Nanobody variants against a VbhA domain-containing antitoxin

The site on this antitoxin VbhA domain-containing protein from Gammaproteobacteria posed a problem of mixed chemistry. Its largely helical surface set valines, methionines and a tryptophan among arginines, glutamates and amides, so a binder had to cover nonpolar groups without stranding polar ones away from water.

Target sequence: MTDTSTEAHRRACEARTWLREGYVTEAKVAELMQRISDKRGCAAANELREEMRLQWKSRREWWEGAPL

Starting nanobody sequence: EVQLVESGGGLVQPGGSLRLSCAASGFVFMFFPFSWVRQAPGKGLEWIGRIHYYGNTDYNPSLKSLVTISRDNSKNTLYLQMNSLRAEDTATYYCARPASLLSDALGIWGQGTTVTVSS

Predicted starting complex, target first:
């Protein structure tokens, strides 16, 4: 169970990193999803995309100066 | 010119089955999730289900046994298979996608296709 919360934290941190790097447009997110799918498989790409969506939705809570 | 176009609606008898199609253009289809939503006459929108990038589906629990959503990425087309149709399934059926890959908010909608279930 502790590994599950550690993994959730790692996923959140990875997603936030991509979002801060500018992966917030349709073209960039699609490119990223393809790259992750090629390297780590479709399930990993979908999981990252879902986490990026959640972190994007809550961006005002963690991202100072977040885009509107 | 992002576009979704539903087809396959029509008149069907109770107990029958119907497959609706949604043709997509103007964007990279394979990376978008899609939803099917319906609106019965005089009623609000009812979410039917969603199909994710790689084929995983989530369904409205009340409709789960009656519907199957699928996608054909080579044809840029979504499908909604409906079985055991009843009069209460009479509605306009829409396909929709989120405004962006980072949003669940449905922002691009088709015109809808009408299904009438009548004896």
């Amino acid at each position: 169970m502790t590994d599950t919360s550690t993994e959730a934290h790692r996923r959140a941190c990875e997603a936030r990193t991509w979002l801060r790097e500018g992966y917030v447009t349709e073209a960039k997110v699609a490119e990223l999803m393809q790259r992750i799918s090629d390297k780590r498989g479709c399930a990993a790409a979908n999981e990252l995309r879902e986490e990026m969506r959640l972190q994007w939705k809550s961006r005002r809570e963690w991202w100072e100066g977040a885009p509107l | 010119e992002v576009q979704l176009v539903e087809s396959g609606g029509g008149l069907v008898q109770p107990g029958g089955s119907l497959r609706l199609s949604c043709a997509a253009s103007g964007f990279v289809f394979m990376f978008f999730p899609f939803s099917w939503v319906r609106q019965a006459p005089g009623k609000g929108l009812e979410w039917i289900g969603r199909i994710h990038y790689y084929g995983n589906t989530d369904y409205n629990p009340s409709l789960k046994s009656l519907v199957t959503i699928s996608r054909d990425n080579s044809k840029n087309t979504l499908y909604l298979q409906m079985n055991s149709l009843r009069a209460e399934d009479t509605a306009t059926y829409y396909c929709a996608r989120p405004a962006s890959l980072l949003s669940d908010a449905l922002g691009i909608w088709g015109q809808g296709t009408t299904v009438t279930v009548s004896s």

All structures and binding outcomes here were predicted by computer, and none was measured. Numbering ran sequentially along each chain, following no antibody scheme.

Initially, the binder's F31 in CDR1 rested on target M33 and Q34, while Y53 in CDR2 met target N46 and hydrogen-bonded to R49. From CDR3, L101 and L102 covered a mostly nonpolar patch, and D104 formed a salt bridge with target R53. Each mutant was made from the incumbent, the best design so far, and compared with it.

The F31S and L102V mutant seemingly had far lower predicted affinity than the starting design. Binder F31 had covered target M33 and Q34, and L102 had nestled among target V24, V29, M52 and W56. The mutant could not be placed reliably. Both substitutions removed nonpolar bulk, but their effects could not be separated.

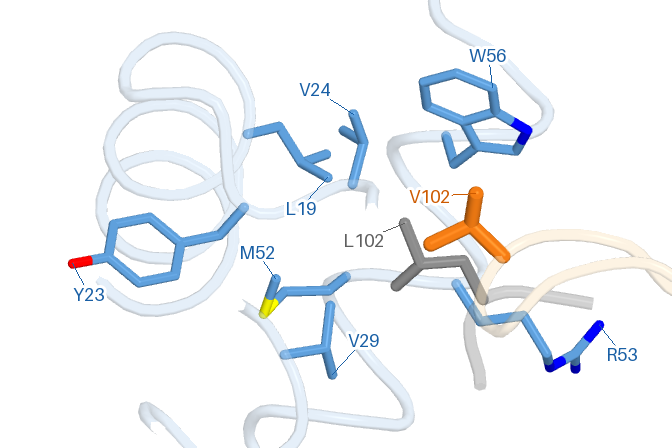
L102V is shown with the old side chain in gray, the new one in orange and target residues, including V24, V29, M52 and W56, in blue. Dashes in these pictures mark polar contacts in a single prediction; the text goes by what most predictions agree on, which may be fewer bonds.

L102S probably impaired binding severely, according to the prediction. No dependable pose remained. A small hydroxyl-bearing side chain presumably could not replace leucine against the target's valines, M52 and W56.

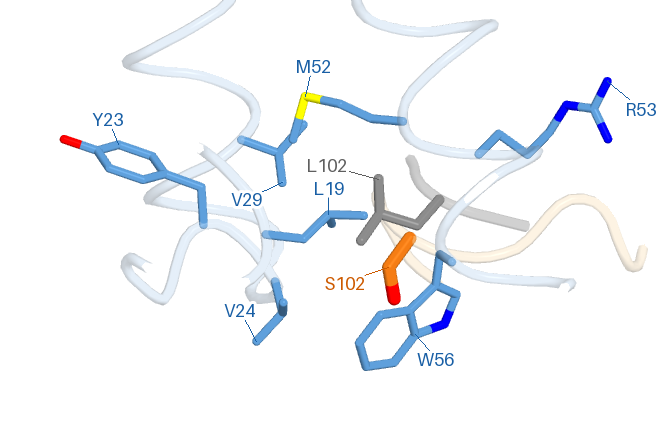
L102S is shown near target V24, V29, M52 and W56, with the variant laid onto the earlier design's pose.

The computed verdict on F32H with L101N was greatly reduced binding. Binder F32 in CDR1 had only grazed target E26, whereas L101 had lain against target V29, A30 and R49, with a backbone hydrogen bond to that arginine. The mutant's placement was uncertain. Burying an amide there was plausibly costly, although the histidine may have contributed.

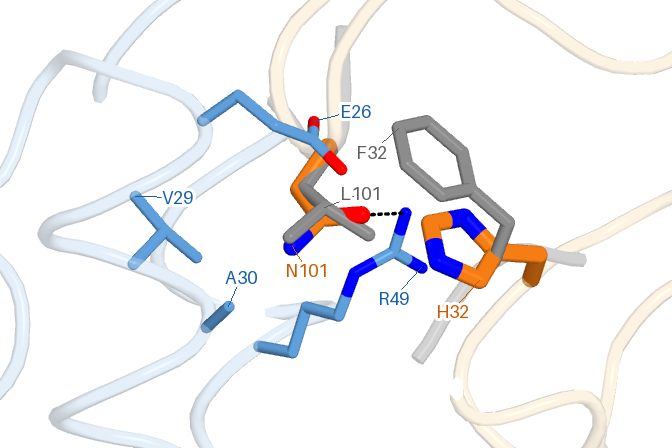
L101N and F32H are shown with target E26, V29, A30 and R49.

Y54D may have made the binder far more potent in modelled binding, and this mutant became the incumbent. The CDR2 tyrosine had only brushed target N46, and the aspartate held no lasting contact. Elsewhere, binder M30 gained a backbone hydrogen bond to target N46, and binder Y53 left target R49. The loops may have settled differently, but direct contacts at position 54 did not explain the gain.

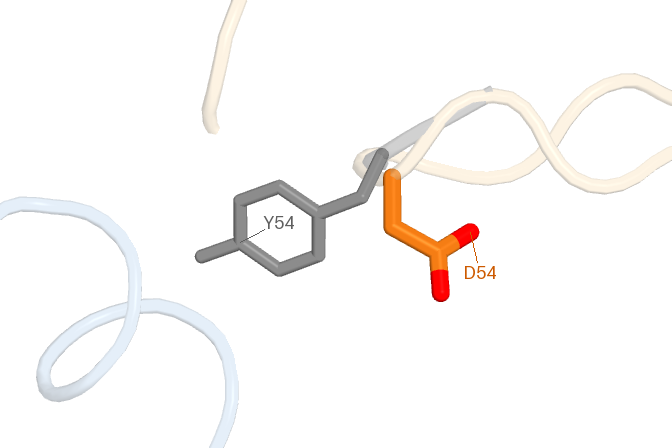
Y54D is shown with the old binder laid onto the new pose and no target residue close enough to draw.

With M30K, predicted affinity appeared lower than the incumbent's. In CDR1, methionine had touched target C42 and made the backbone hydrogen bond to N46, whereas lysine hydrogen-bonded to target Q34. In this background, the new polar contact apparently did not repay those losses.

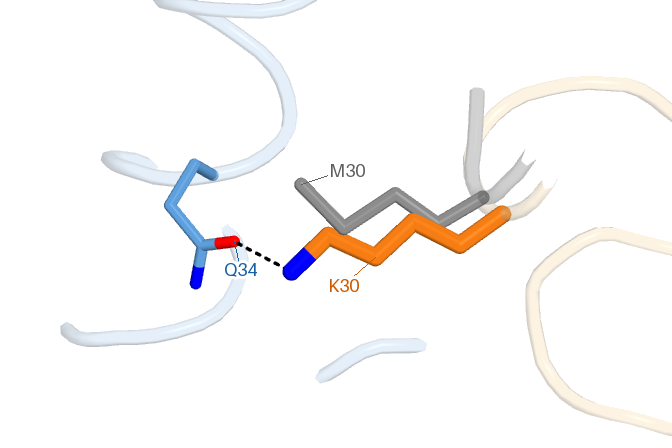
M30K is shown beside target Q34, with the old binder laid onto the new pose.

H52Y probably weakened binding, as modelled. The CDR2 histidine had lacked a stable partner, while the longer tyrosine reached target N46 and E50. Binder F31, F32 and P33 also gained contact with target A30, E26 and R49, respectively. However, binder M30 lost its hold on target C42 and N46, and binder F31 lost a backbone hydrogen bond to target R49, which may have outweighed the added packing.

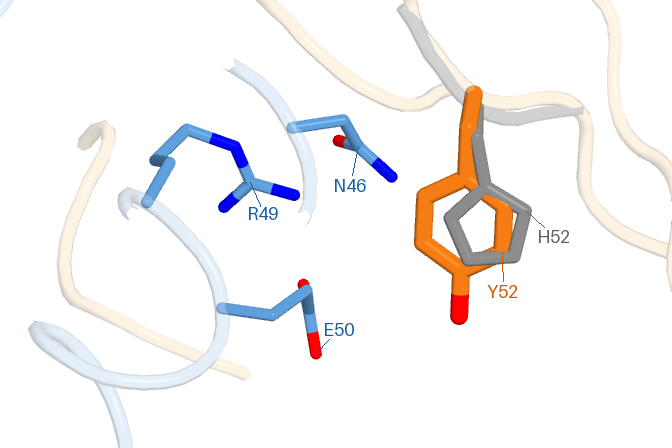
H52Y is shown with target N46, R49 and E50, with the old binder laid onto the new pose.

For M30K and H52Y together, the predicted verdict was improved binding, and both were carried forward with D54. Binder K30 again bonded to target Q34, and Y52 again lay against target N46 and E50. Each substitution alone had sacrificed the same M30 contacts, so the pair may have paid that price once while collecting both benefits. The gain came despite lost backbone hydrogen bonds from binder F31 to target R49 and from binder L101 to target E26.

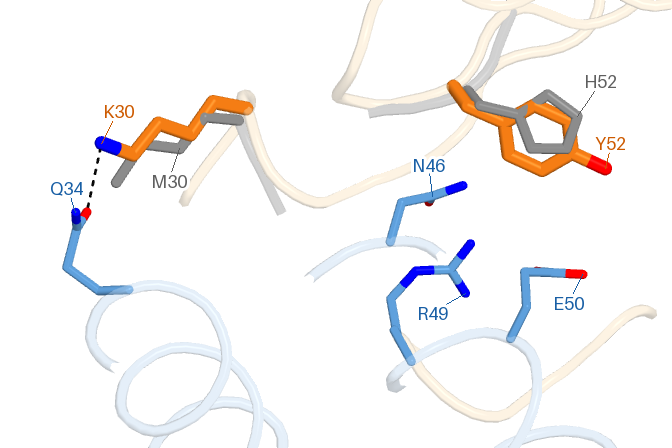
M30K and H52Y are shown with target Q34, N46, R49 and E50, with the old binder laid onto the new pose.

P33Y may have left the binder far less potent than the new incumbent in predicted binding. The CDR1 proline had leaned on target R49, but tyrosine found no consistent partner. Binder K30 exchanged its bond to target Q34 for contact with C42, and binder F31 shifted from target A30 to S37. Proline's compact, rigid ring may have been holding the loop in shape.

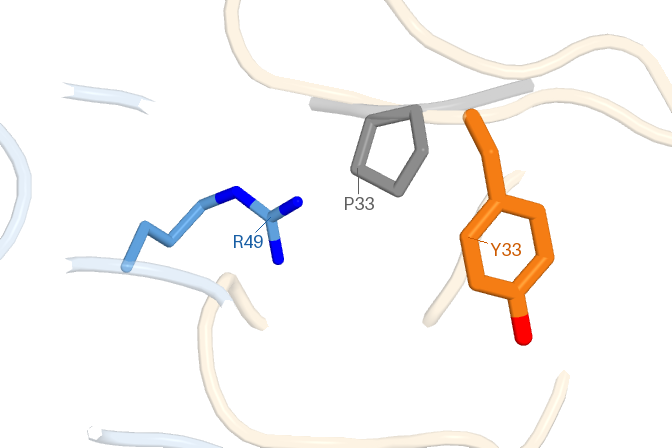
P33Y is shown beside target R49.

The R97K and L102I mutant seemingly had much lower computed affinity. In CDR3, R97 had scarcely reached target E26, and lysine made no persistent contact. Isoleucine kept the nonpolar partners of binder L102 but lost target R53. Branching nearer the backbone may have spoiled the fit, though a structural role for R97 was also possible.

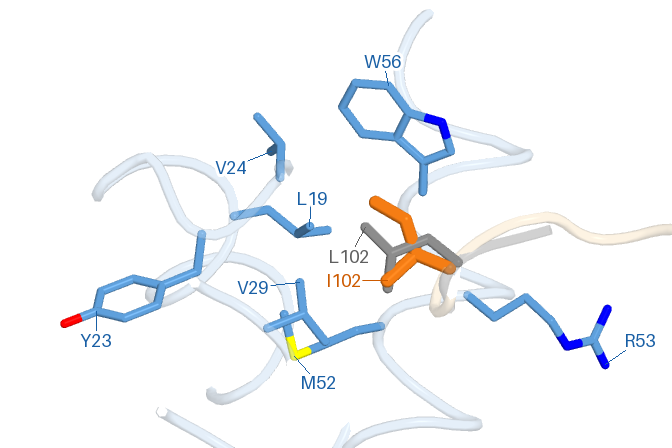
L102I is shown among target V24, V29, M52, R53 and W56.

F31W was predicted to impair binding greatly. Phenylalanine had covered target A30, M33 and Q34, whereas tryptophan kept M33 and moved onto S37, C42 and A45. Binder P33 lost target R49, and binder Y52 lost target N46 and E50, suggesting that the larger ring displaced its neighbours.

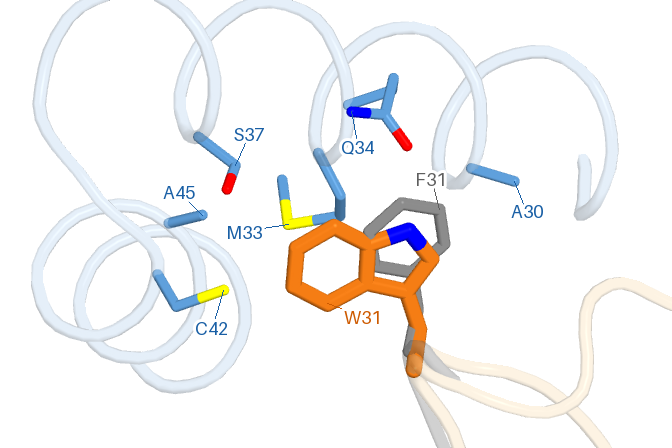
F31W is shown with target A30, M33, Q34, S37, C42 and A45.

The modelled verdict on K30L with F31Y was sharply reduced binding, and no trustworthy pose emerged. Leucine could not reproduce the lysine's hydrogen bond to target Q34, and tyrosine added a hydroxyl to a ring that had rested on target A30 and M33. Either could have been responsible.

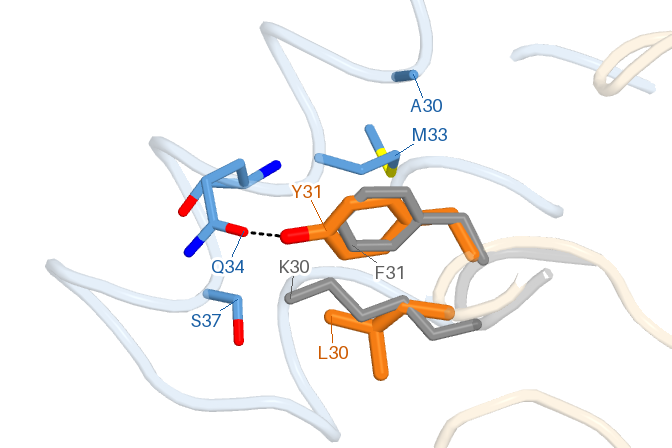
F31Y and K30L are shown with target A30, M33, Q34 and S37.

Y53V may have rendered the binder much weaker in computed binding. In the incumbent, this CDR2 tyrosine lay against target S37 and C42 and hydrogen-bonded to the serine. Valine, lacking both the reach and the hydroxyl, touched target N46 instead. Binder Y52 lost target N46 and E50, and binder D54 lost target A43, so the tyrosine seemed to support the loop around it.

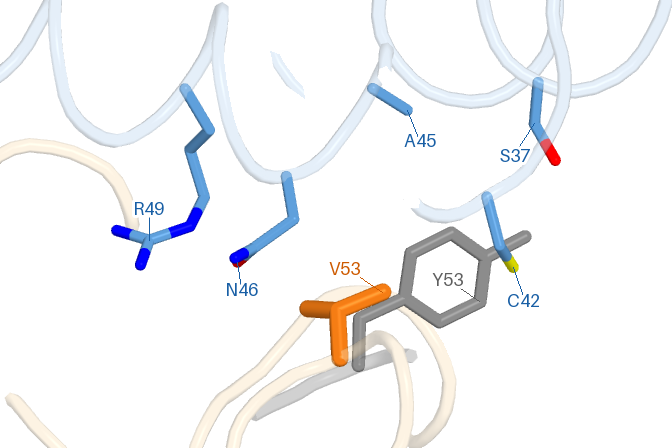
Y53V is shown with target S37, C42, A45, N46 and R49.

The predicted affinity of F31I appeared far below the incumbent's. The ring's contacts with target A30, M33 and Q34 gave way to an unresolved pose. Since isoleucine and tryptophan both fared badly, this position apparently depended on phenylalanine's size and flat shape as well as its hydrophobicity.

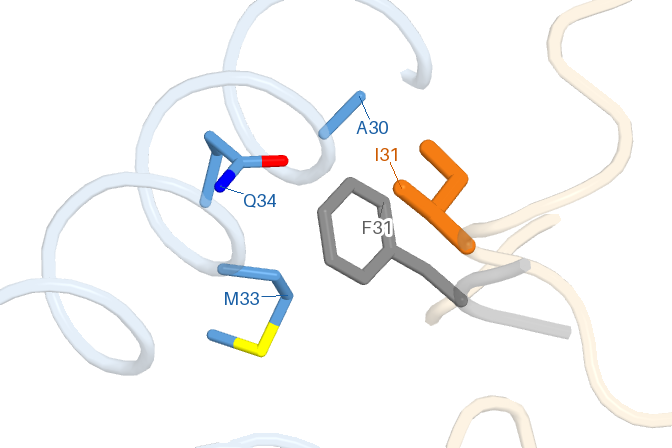
F31I is shown with target A30, M33 and Q34.

F34M probably improved binding, by the prediction, and was retained in the incumbent. Neither side chain at this CDR1 position steadily touched the target, but binder Y53 gained contact with target A45. The flexible methionine may have eased packing within the nanobody, an indirect effect that the contacts could not establish.

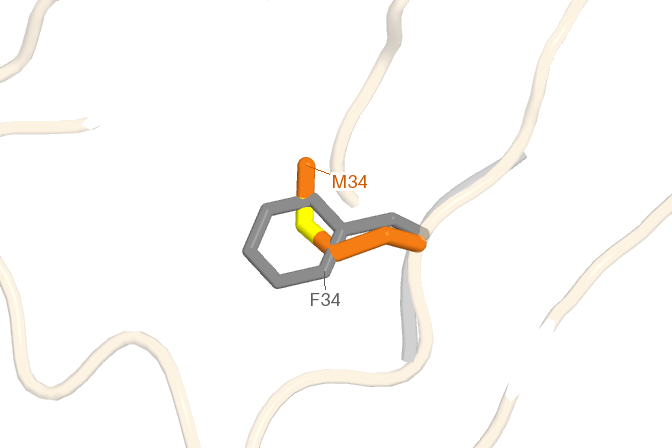
F34M is shown with no target residue close enough to draw.

The computed verdict on Y53I with L102N was far weaker binding. Binder Y53 had spanned target S37, C42 and A45, and L102 had sat among target V24, V29, M52, R53 and W56. The mutant had no credible placement. Losing the tyrosine's hydrogen bond and putting an amide into a nonpolar patch were both plausible causes.

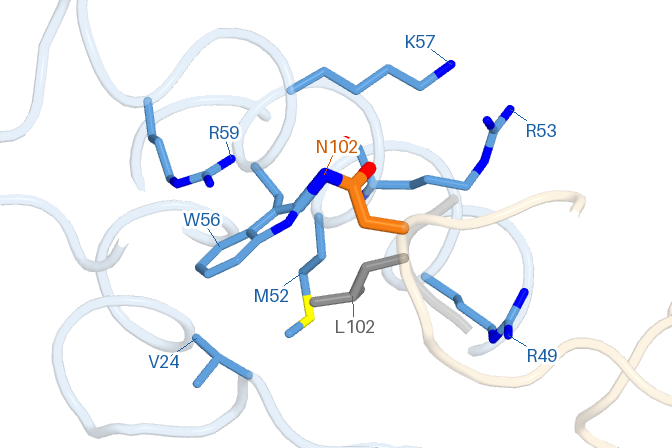
L102N is shown with target residues including V24, M52, R53 and W56.

D54N may have made the binder less potent in predicted binding. By this stage the CDR2 aspartate rested against target C42 and A43, whereas asparagine kept no regular contact. Binder K30, F31 and F32 also lost target Q34, A30 and E26, respectively, although F31 and Y53 found other contacts. Because the two side chains were similar in size, and neutral tyrosine had also fared worse, negative charge seemed to matter, even without a salt bridge.

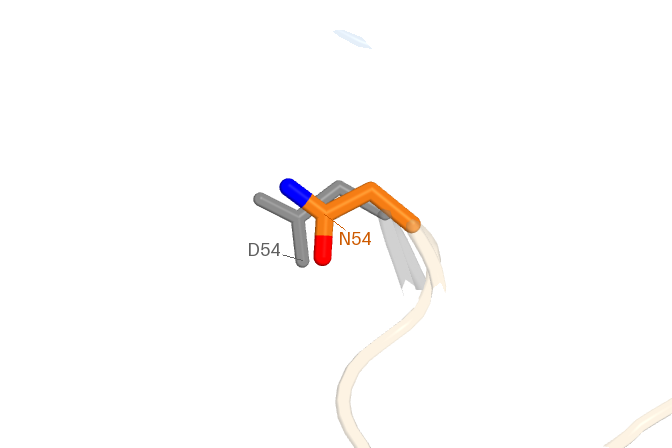
D54N is shown with the old binder laid onto the new pose and no target residue near enough to draw.

The best design overall carried M30K, F34M, H52Y and Y54D. Its predicted binding was far better than the starting design's, and its interface was modelled with confidence.

Final sequence: EVQLVESGGGLVQPGGSLRLSCAASGFVFKFFPMSWVRQAPGKGLEWIGRIYYDGNTDYNPSLKSLVTISRDNSKNTLYLQMNSLRAEDTATYYCARPASLLSDALGIWGQGTTVTVSS

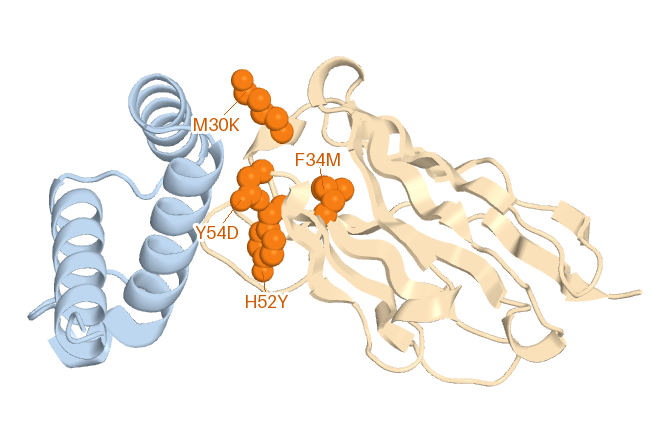
The whole final complex is shown with the target in pale blue, the binder in pale orange and the side chains that differ from the start as orange spheres.

In CDR3, the predictions favored leucines at binder positions 101 and 102 over the target patch of V24, V29, A30, M52 and W56. Beside them, binder D104, which was never varied, paired with target R53. In CDR1 they favored phenylalanine at 31 against target A30, M33 and Q34, proline at 33 against target R49, and methionine at 34 behind the interface. In CDR2 they favored tyrosine at 53, bonded to target S37, and aspartate at 54 beside target C42 and A43. Binder K30, bonded to target Q34, and binder Y52, against target N46 and E50, were favored only as a pair. The predictions argued against a small polar side chain at 102, a larger ring or branched aliphatic group at 31, a bulky replacement for P33, a short one for Y53 and loss of the charge at 54.